Nanobody edits against a phage tail assembly chaperone

The target is a phage tail assembly chaperone from Enterobacterales, possibly a single domain of it.

Target sequence: MAKFTLNPNPIFKADVKIRVAGKSEPEVVTFTFKHLPMSKLDELKNEPVNKFFTQIIADWAIEEPYNEDNLKLLFDNYPSAAVAITTTYYNELLGNREKN

Starting nanobody, numbered sequentially rather than by an antibody scheme: QVQLQESGGGLVQAGGSLRLTCALSERTLSLLFLGWFRQPPGKEREFVASLLVRHDWAHYTDSVKGRFTISRDNAENTLYLQMNSLKTEDTAVYYCAAVRPGESTDDEYWDYWGQGTQVTVSS

Backbone model:
Amino acid sequence: MAKFTLNPNPIFKADVKIRVAGKSEPEVVTFTFKHLPMSKLDELKNEPVNKFFTQIIADWAIEEPYNEDNLKLLFDNYPSAAVAITTTYYNELLGNREKN
Amino acid sequence: QVQLQESGGGLVQAGGSLRLTCALSERTLSLLFLGWFRQPPGKEREFVASLLVRHDWAHYTDSVKGRFTISRDNAENTLYLQMNSLKTEDTAVYYCAAVRPGESTDDEYWDYWGQGTQVTVSS
């Protein structure tokens, strides 16, 4: 295990749970996220929303390729996906744990 | 704790309009997402609309696109749902909800909920 340093790994993976209409269990989709500094995230809050998502997402484990058009399609087809992705990202960065 | 209180529900004729208001105990900009859900009679609660607060970026379920508008007023600590061209199928209890950044969540993600306001659309 690598020692703690001031230079974090530039990416991390996390499972995102996306609620799907008509299913009792959420779909679990693994995303590869970019580890951005909080100062950069603060800057992104003032940018167009597509830039925010493309800056925090590096890749996904969905069969279709990760690109901006498919990301827009994901949000259009799964309205809960934006909340799930963004909340998961911040929870990972802030070190919060899921409680059951 | 974020407190949320809906108002503005009531009885309205099909084709009419209604605006729901959700009073928040804090500024909208302190929250990551705001949203509206509804529970039709005898059915499970369903998603209506959400707003990524900082970007004012809205999503809607297909059945309300073009008819409903989610918005907020940070100075008034308020979330709105403008409902136009109402249909009888829009009859439900409407709930506002919120997500605070960095708080733990389950697979629902929405931590804070209002008590609901009834909307009834008559034919």

All structures and binding effects described here are computed predictions, not laboratory measurements.

Trial 1. Is predicted binding enhanced by tryptophan in place of Ser104, in the binder's CDR3? The starting design has no reliable pose on the target, so the serine has no known partners.

Result: No, it is predicted to be diminished. The variant cannot be placed reliably either, leaving the cause unclear. The starting sequence remains the working design.

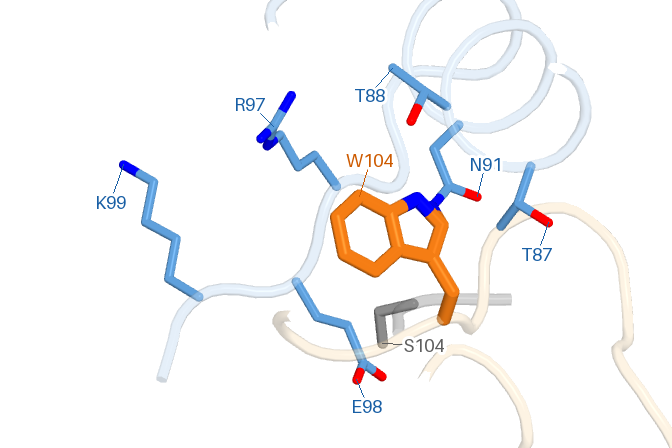
Tryptophan in place of Ser104 near target Thr87, Asn91 and Lys99, with the old side chain gray, the new one orange and target residues blue. Here and below, any dashes link polar atoms that lie close in one sampled model; the text goes by what most predictions agree on, which may be fewer bonds.

Trial 2. Is binding predicted to be tighter or looser with leucine in place of Phe33 in CDR1 and asparagine in place of Asp107 in CDR3? Neither original residue has dependable contacts.

Result: Looser, in the prediction. An aromatic ring and a negative charge are lost together, and with the pose still uncertain, neither can be blamed. Both edits are dropped.

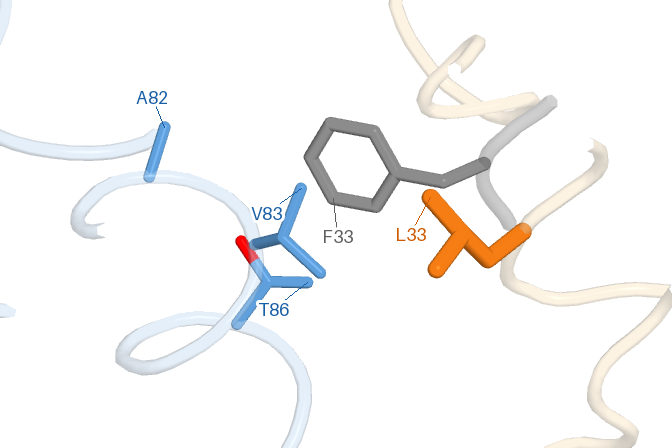
Leucine in place of Phe33, with target Ala82, Val83 and Thr86.

Trial 3. Do phenylalanine in place of His55 and arginine in place of Trp57 reduce the binder's predicted affinity? Both positions lie in CDR2, and what they touch is unresolved.

Result: Yes, predicted affinity seems to decrease. No trustworthy pose emerges to explain why, and the working design is unchanged.

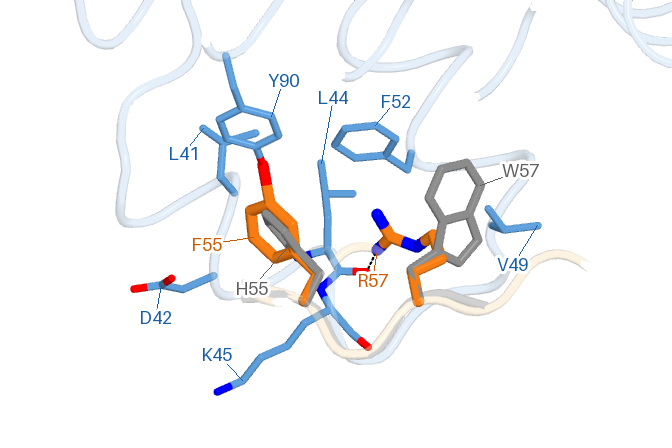
Phenylalanine in place of His55 and arginine in place of Trp57 near target Lys45, Val49 and Phe52, with the old binder laid onto the new pose.

Trial 4. Can I order the variant with glutamine in place of Arg54 without worrying about losing predicted binding? This CDR2 arginine has no established contacts.

Result: Yes, binding is predicted to improve greatly. The binder now takes a credible pose, with Gln54 resting against Lys45 on a target helix. Arginine's positive charge may have been repelled by that lysine, whereas glutamine is polar but neutral. Gln54 enters the working design.

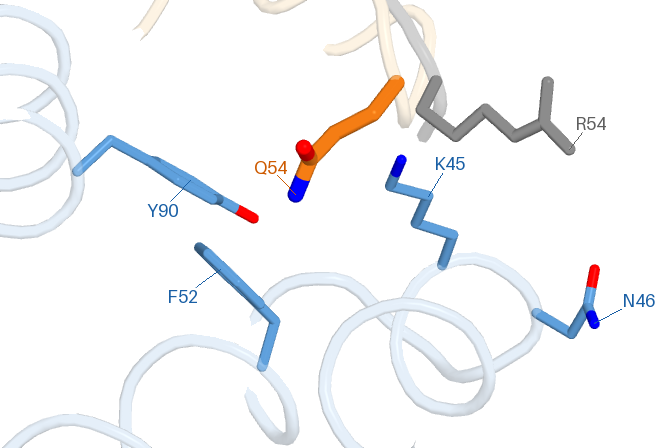
Glutamine in place of Arg54, with target Lys45, Asn46, Phe52 and Tyr90.

Trial 5. Is modelled binding enhanced by phenylalanine in place of the binder's Leu52? This CDR2 leucine lies against target Phe53.

Result: Yes, it is enhanced in the model. The new ring keeps that contact and also reaches target Val49, Phe52 and Thr86. A larger nonpolar side chain probably fills this mostly hydrophobic patch better, outweighing a lost salt bridge between binder Asp107 and target Lys17. The edit is kept.

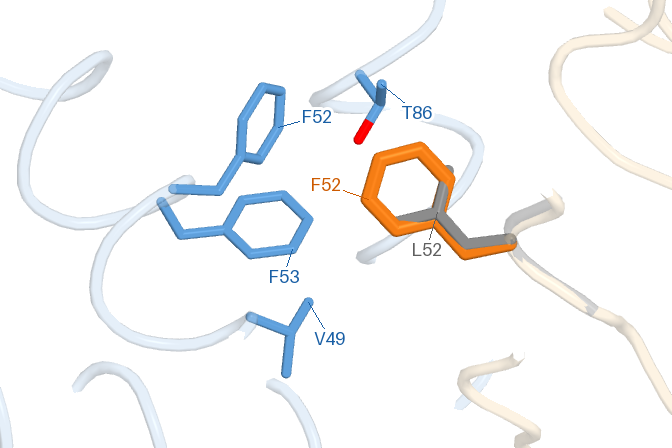
Phenylalanine in place of binder Leu52, with target Val49, Phe52, Phe53 and Thr86.

Trial 6. Is predicted binding tighter or looser with phenylalanine in place of Trp110? This CDR3 tryptophan sits against target Val83.

Result: Much looser, as modelled. Phe110 still meets Val83, so the local contact does not explain the drop. Elsewhere, binder Phe47 and His59 leave target Pro79, binder Glu108 loses its salt bridge to target Arg19, and binder Asp107 approaches the like-charged target Glu25. The smaller ring may let the binder shift in this sequence context. Trp110 stays.

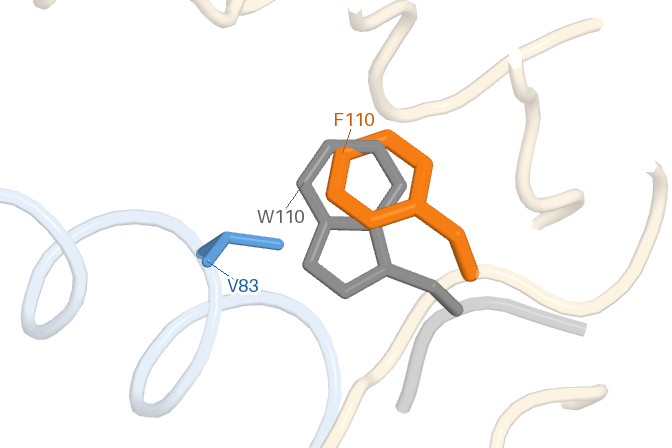
Phenylalanine in place of Trp110, with target Val83.

Trial 7. Is predicted affinity reduced by combining serine in place of Leu29, glycine in place of Ser104 and phenylalanine in place of Trp110? Leu29, in CDR1, has no lasting target contact. Ser104 grazes target Thr87, Asn91 and Lys99, and Trp110 contacts target Val83.

Result: No, predicted affinity seems steady. Ser29 stays off the target, Gly104 brushes Thr87 and Asn91, and Phe110 keeps Val83. Binder His59 gains target Ala82, and binder Asp107 pairs with target Lys17 again. One or both companion edits apparently offset the cost of Phe110, but none of the three is adopted here.

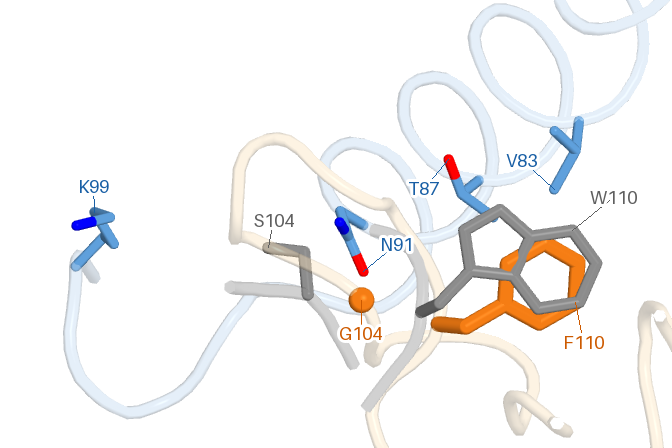
Glycine in place of Ser104 and phenylalanine in place of Trp110, with target Val83, Thr87, Asn91 and Lys99.

Trial 8. Can I order phenylalanine in place of Leu31 and expect to keep binding? This CDR1 leucine makes no consistent contact with the target.

Result: Yes, predicted binding should hold steady. Phe31 finds no partner either, so its extra hydrophobic surface presumably goes unused. The working design retains Leu31.

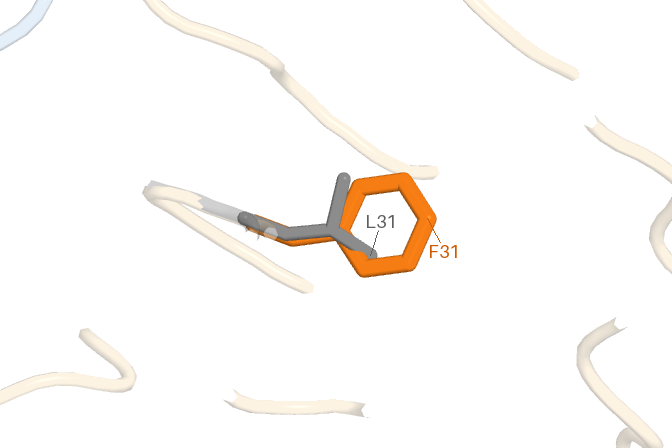
Phenylalanine in place of Leu31, with no target residue close enough to be drawn.

Trial 9. Is computed binding enhanced by tryptophan in place of Asp107? In the working design, this CDR3 aspartate has no stable target partner.

Result: No, computed binding is essentially unaltered. Trp107 does lie against target Lys17, Arg19 and Pro26, but covering these charged, probably exposed surroundings seems to bring little net benefit. The edit is left out.

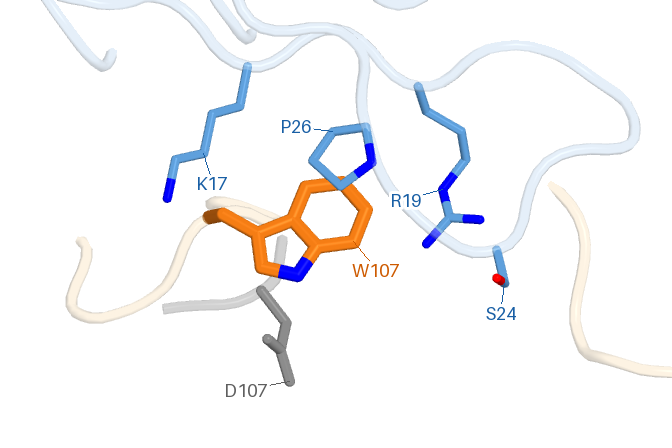
Tryptophan in place of Asp107, with target Lys17, Arg19, Ser24 and Pro26.

Trial 10. Is binding expected to be tighter or looser with tyrosine in place of binder Phe52, phenylalanine in place of His59 and glutamine in place of Ser104? Binder Phe52 nestles among target Val49, Phe52, Phe53 and Thr86. His59, in CDR2, contacts target Pro79, while Ser104 skims target Thr87, Asn91 and Lys99.

Result: Far looser, by prediction, and the pose becomes unreliable. Burying tyrosine's hydroxyl in a hydrophobic patch could be costly, but either other edit might be responsible. All three are discarded.

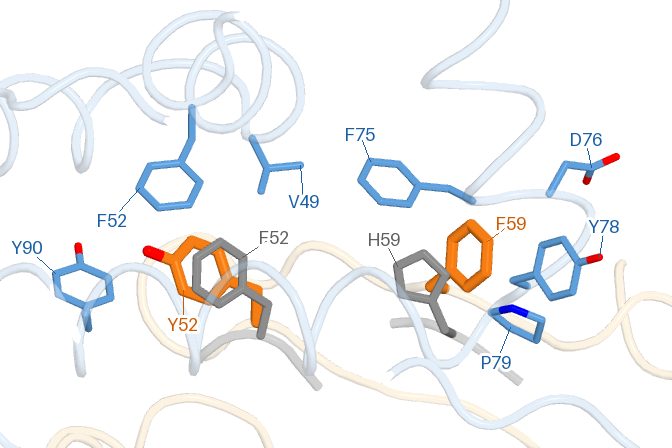
Tyrosine in place of binder Phe52 and phenylalanine in place of His59, with target Val49, Phe52, Phe75 and Pro79.

Trial 11. Do glycine in place of Ser104, aspartate in place of Glu108 and alanine in place of Asp111, all in CDR3, reduce predicted affinity? Ser104 lightly touches target Thr87, Asn91 and Lys99, Glu108 forms a salt bridge with target Arg19, and Asp111 has no regular target contact.

Result: No, predicted affinity seems to increase. The backbone of Gly104 hydrogen-bonds to Asn91, the shorter Asp108 only grazes Arg19, and Ala111 stays clear of the target. Glycine's flexibility may help the loop approach Asn91, although it made no such bond in trial 7 and the credit cannot be divided. All three edits join the working design.

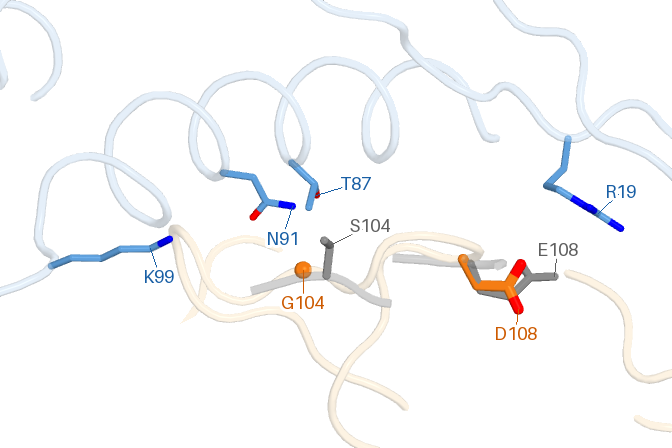
Glycine in place of Ser104 and aspartate in place of Glu108, with target Arg19, Thr87, Asn91 and Lys99.

Trial 12. Can I order arginine in place of Leu32 without risking predicted binding? This CDR1 leucine rests on Thr86, Thr87 and Tyr90 of a target helix.

Result: No, predicted binding likely drops sharply, and no dependable pose remains. A long, charged side chain is probably hard to bury where leucine fits against threonine methyl groups and an aromatic ring. Leu32 is retained.

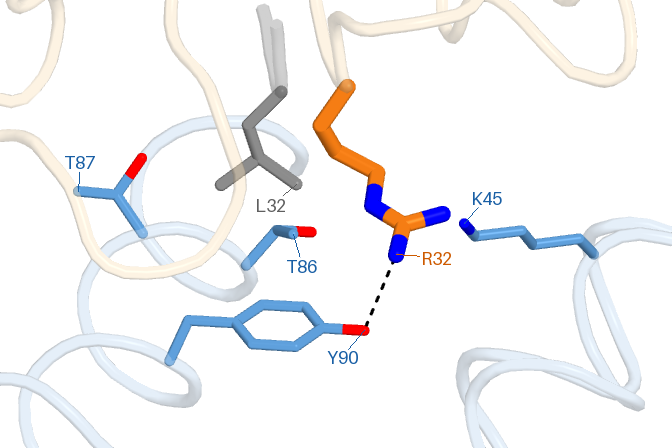
Arginine in place of Leu32, with target Lys45, Thr86, Thr87 and Tyr90.

Trial 13. Is predicted binding enhanced by tryptophan in place of Phe33, together with proline in place of Val99 and aspartate in place of Glu103 in CDR3? Phe33 covers target Ala82, Val83 and Thr86, Val99 meets target Thr87, and Glu103 brushes target Asn91.

Result: No, it is predicted to be greatly diminished. Trp33 keeps Ala82 and Val83 and hydrogen-bonds to Thr86, Pro99 moves to Val83, and Asp103 reaches target Asn96 and Arg97. However, binder Phe52 loses target Phe53, and binder Phe47 and His59 lose target Pro79. The bulkier ring or the stiffer loop may displace the hydrophobic center, though no edit is isolated. None is kept.

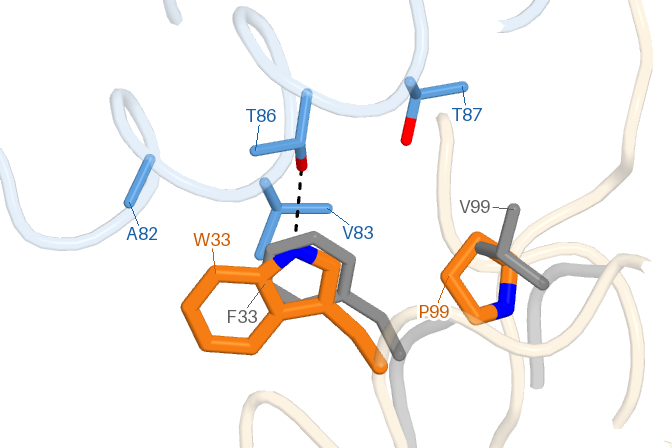
Tryptophan in place of Phe33 and proline in place of Val99, with target Ala82, Val83, Thr86 and Thr87.

Trial 14. Is modelled binding tighter or looser with lysine in place of Gln54 and serine in place of Asp107? Gln54 lies against target Lys45, and Asp107 now forms a salt bridge with target Lys17.

Result: Much looser, in the model. Lys54 makes only glancing contact with target Lys45 and Tyr90, Ser107 merely brushes target Arg19, and binder His55 loses its hydrogen bond to the backbone of target Leu44. Repulsion from Lys45 would fit the earlier arginine result, but losing the salt bridge may also contribute. The working design stands.

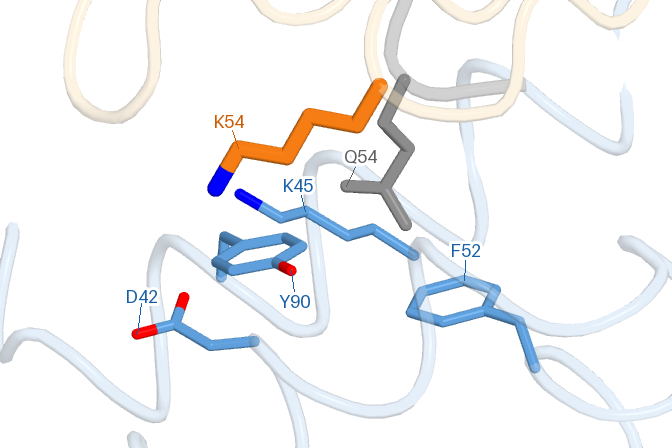
Lysine in place of Gln54, with target Asp42, Lys45, Phe52 and Tyr90.

Trial 15. Does tryptophan in place of Tyr109 reduce predicted affinity? This CDR3 tyrosine hydrogen-bonds to target Thr88 and the backbone of target Lys17, and lies against target Lys17, Ala84 and Thr87.

Result: Yes, predicted affinity seems to decrease steeply. Trp109 contacts Thr87 and target Asn91 without those hydrogen bonds, and binder Gly104 loses its bond to Asn91. Tyrosine's slimmer ring and hydroxyl probably suit the space between the target's strand and helix better. Tyr109 remains.

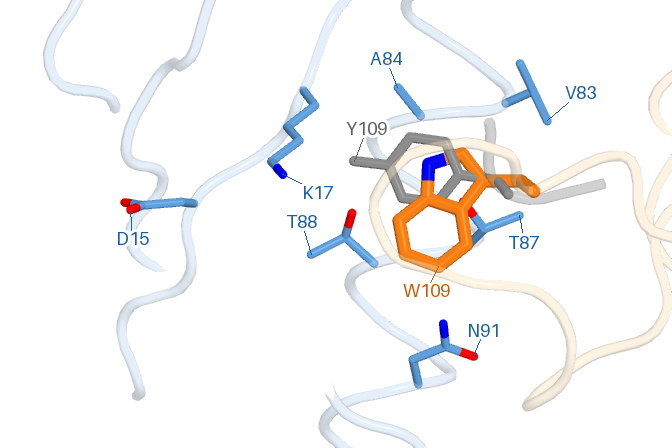
Tryptophan in place of Tyr109, with target Lys17, Ala84, Thr87, Thr88 and Asn91.

Trial 16. Can I order serine in place of Leu29 with phenylalanine in place of Trp110 and expect no loss of binding? Leu29 still has no persistent target contact, and Trp110 sits on target Val83.

Result: Yes, predicted binding should improve. Ser29 stays away from the target and Phe110 keeps Val83. Binder Phe47, His59 and Pro101 gain target Ser80, Ala82 and Tyr90 respectively, while binder His55 leaves target Phe52 and binder Tyr109 leaves target Thr87. Since Phe110 alone fared badly in trial 6, its effect seems to depend on Ser29, the intervening CDR3 edits or both; the contacts do not say which. Both edits are carried forward.

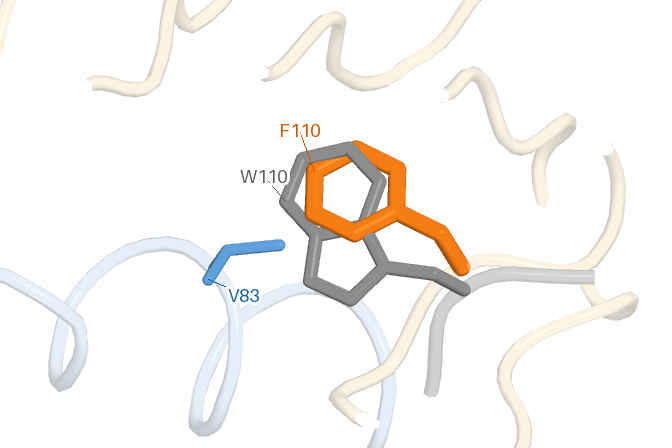
Phenylalanine in place of Trp110, with target Val83.

Trial 17. Is predicted binding enhanced by alanine in place of Val99, histidine in place of Gly102 and serine in place of Gly104? In CDR3, Val99 grazes target Thr87, while the backbones of Gly102 and Gly104 hydrogen-bond to target Asn96 and Asn91 respectively.

Result: No, it is strongly diminished in the prediction. His102 hydrogen-bonds to target Asn91 and Gly95 and contacts target Leu94 and Arg97, but Ala99 and Ser104 touch the target only lightly. Binder Glu103 also loses its backbone bond to Asn91. Replacing the glycines may restrict the loop's shape, although Ala99 could share the blame. The edits are not adopted.

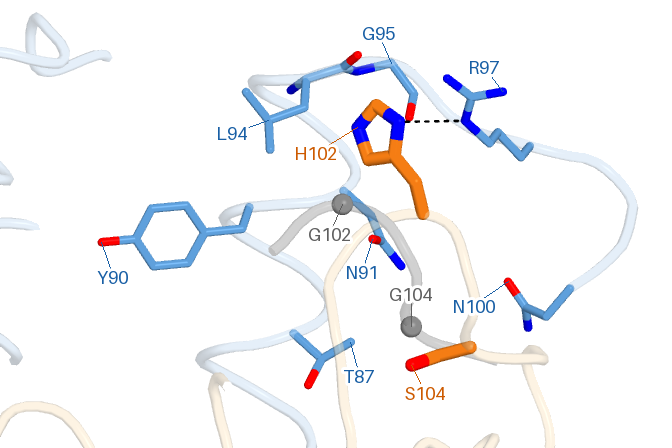
Histidine in place of Gly102 and serine in place of Gly104, with target Asn91, Leu94, Gly95 and Arg97.

The best design overall is the one from trial 16, with a confidently modelled interface and far better predicted binding than the start. Its new residues are Ser29, Phe52, Gln54, Gly104, Asp108, Phe110 and Ala111.

Final sequence: QVQLQESGGGLVQAGGSLRLTCALSERTSSLLFLGWFRQPPGKEREFVASLFVQHDWAHYTDSVKGRFTISRDNAENTLYLQMNSLKTEDTAVYYCAAVRPGEGTDDDYFAYWGQGTQVTVSS

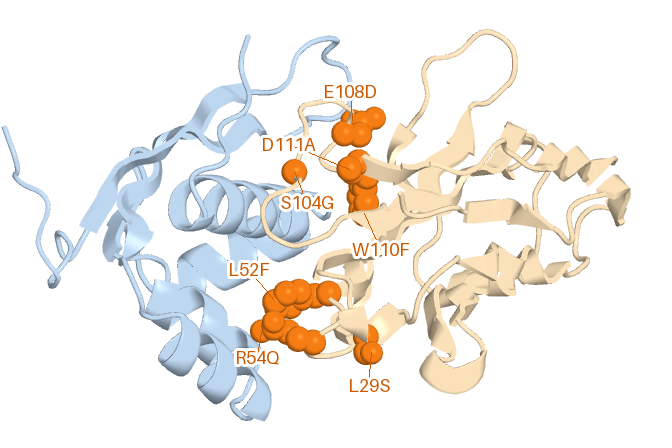
The final complex, with the target pale blue, the binder pale orange and side chains that differ from the start as orange spheres.

The predictions favor a binder that covers the target's helices with nonpolar side chains. Binder Phe52 and Trp57 occupy the patch around target Val49 and Phe53, binder Leu32 and Phe33 cover the stretch from target Ala82 to Tyr90, and binder Phe47 and His59 meet target Pro79. Beside target Lys45, they favor neutral glutamine at binder position 54, with neighboring His55 hydrogen-bonding to the target's backbone.

In CDR3, the predictions favor tyrosine at 109, bonding to the backbone of target Lys17 and Arg19, and a glycine-rich stretch at 102 to 104 whose backbone reaches target Asn91 and Asn96. An aromatic ring at 110 covers target Val83, with the better size depending on the surrounding sequence. Salt bridges join binder Asp108 to target Arg19 and binder Lys65 to target Asp76, though neither is tested alone.

The predictions argue against arginine at binder position 32, positive charge at 54 and tryptophan at 109. Less certainly, since these came with other edits, they discourage tyrosine at 52, tryptophan at 33 and replacing the CDR3 glycines. Larger rings at 31 or 107 bring no predicted gain, and new contacts at the rim do not appear to make up for disturbing the center.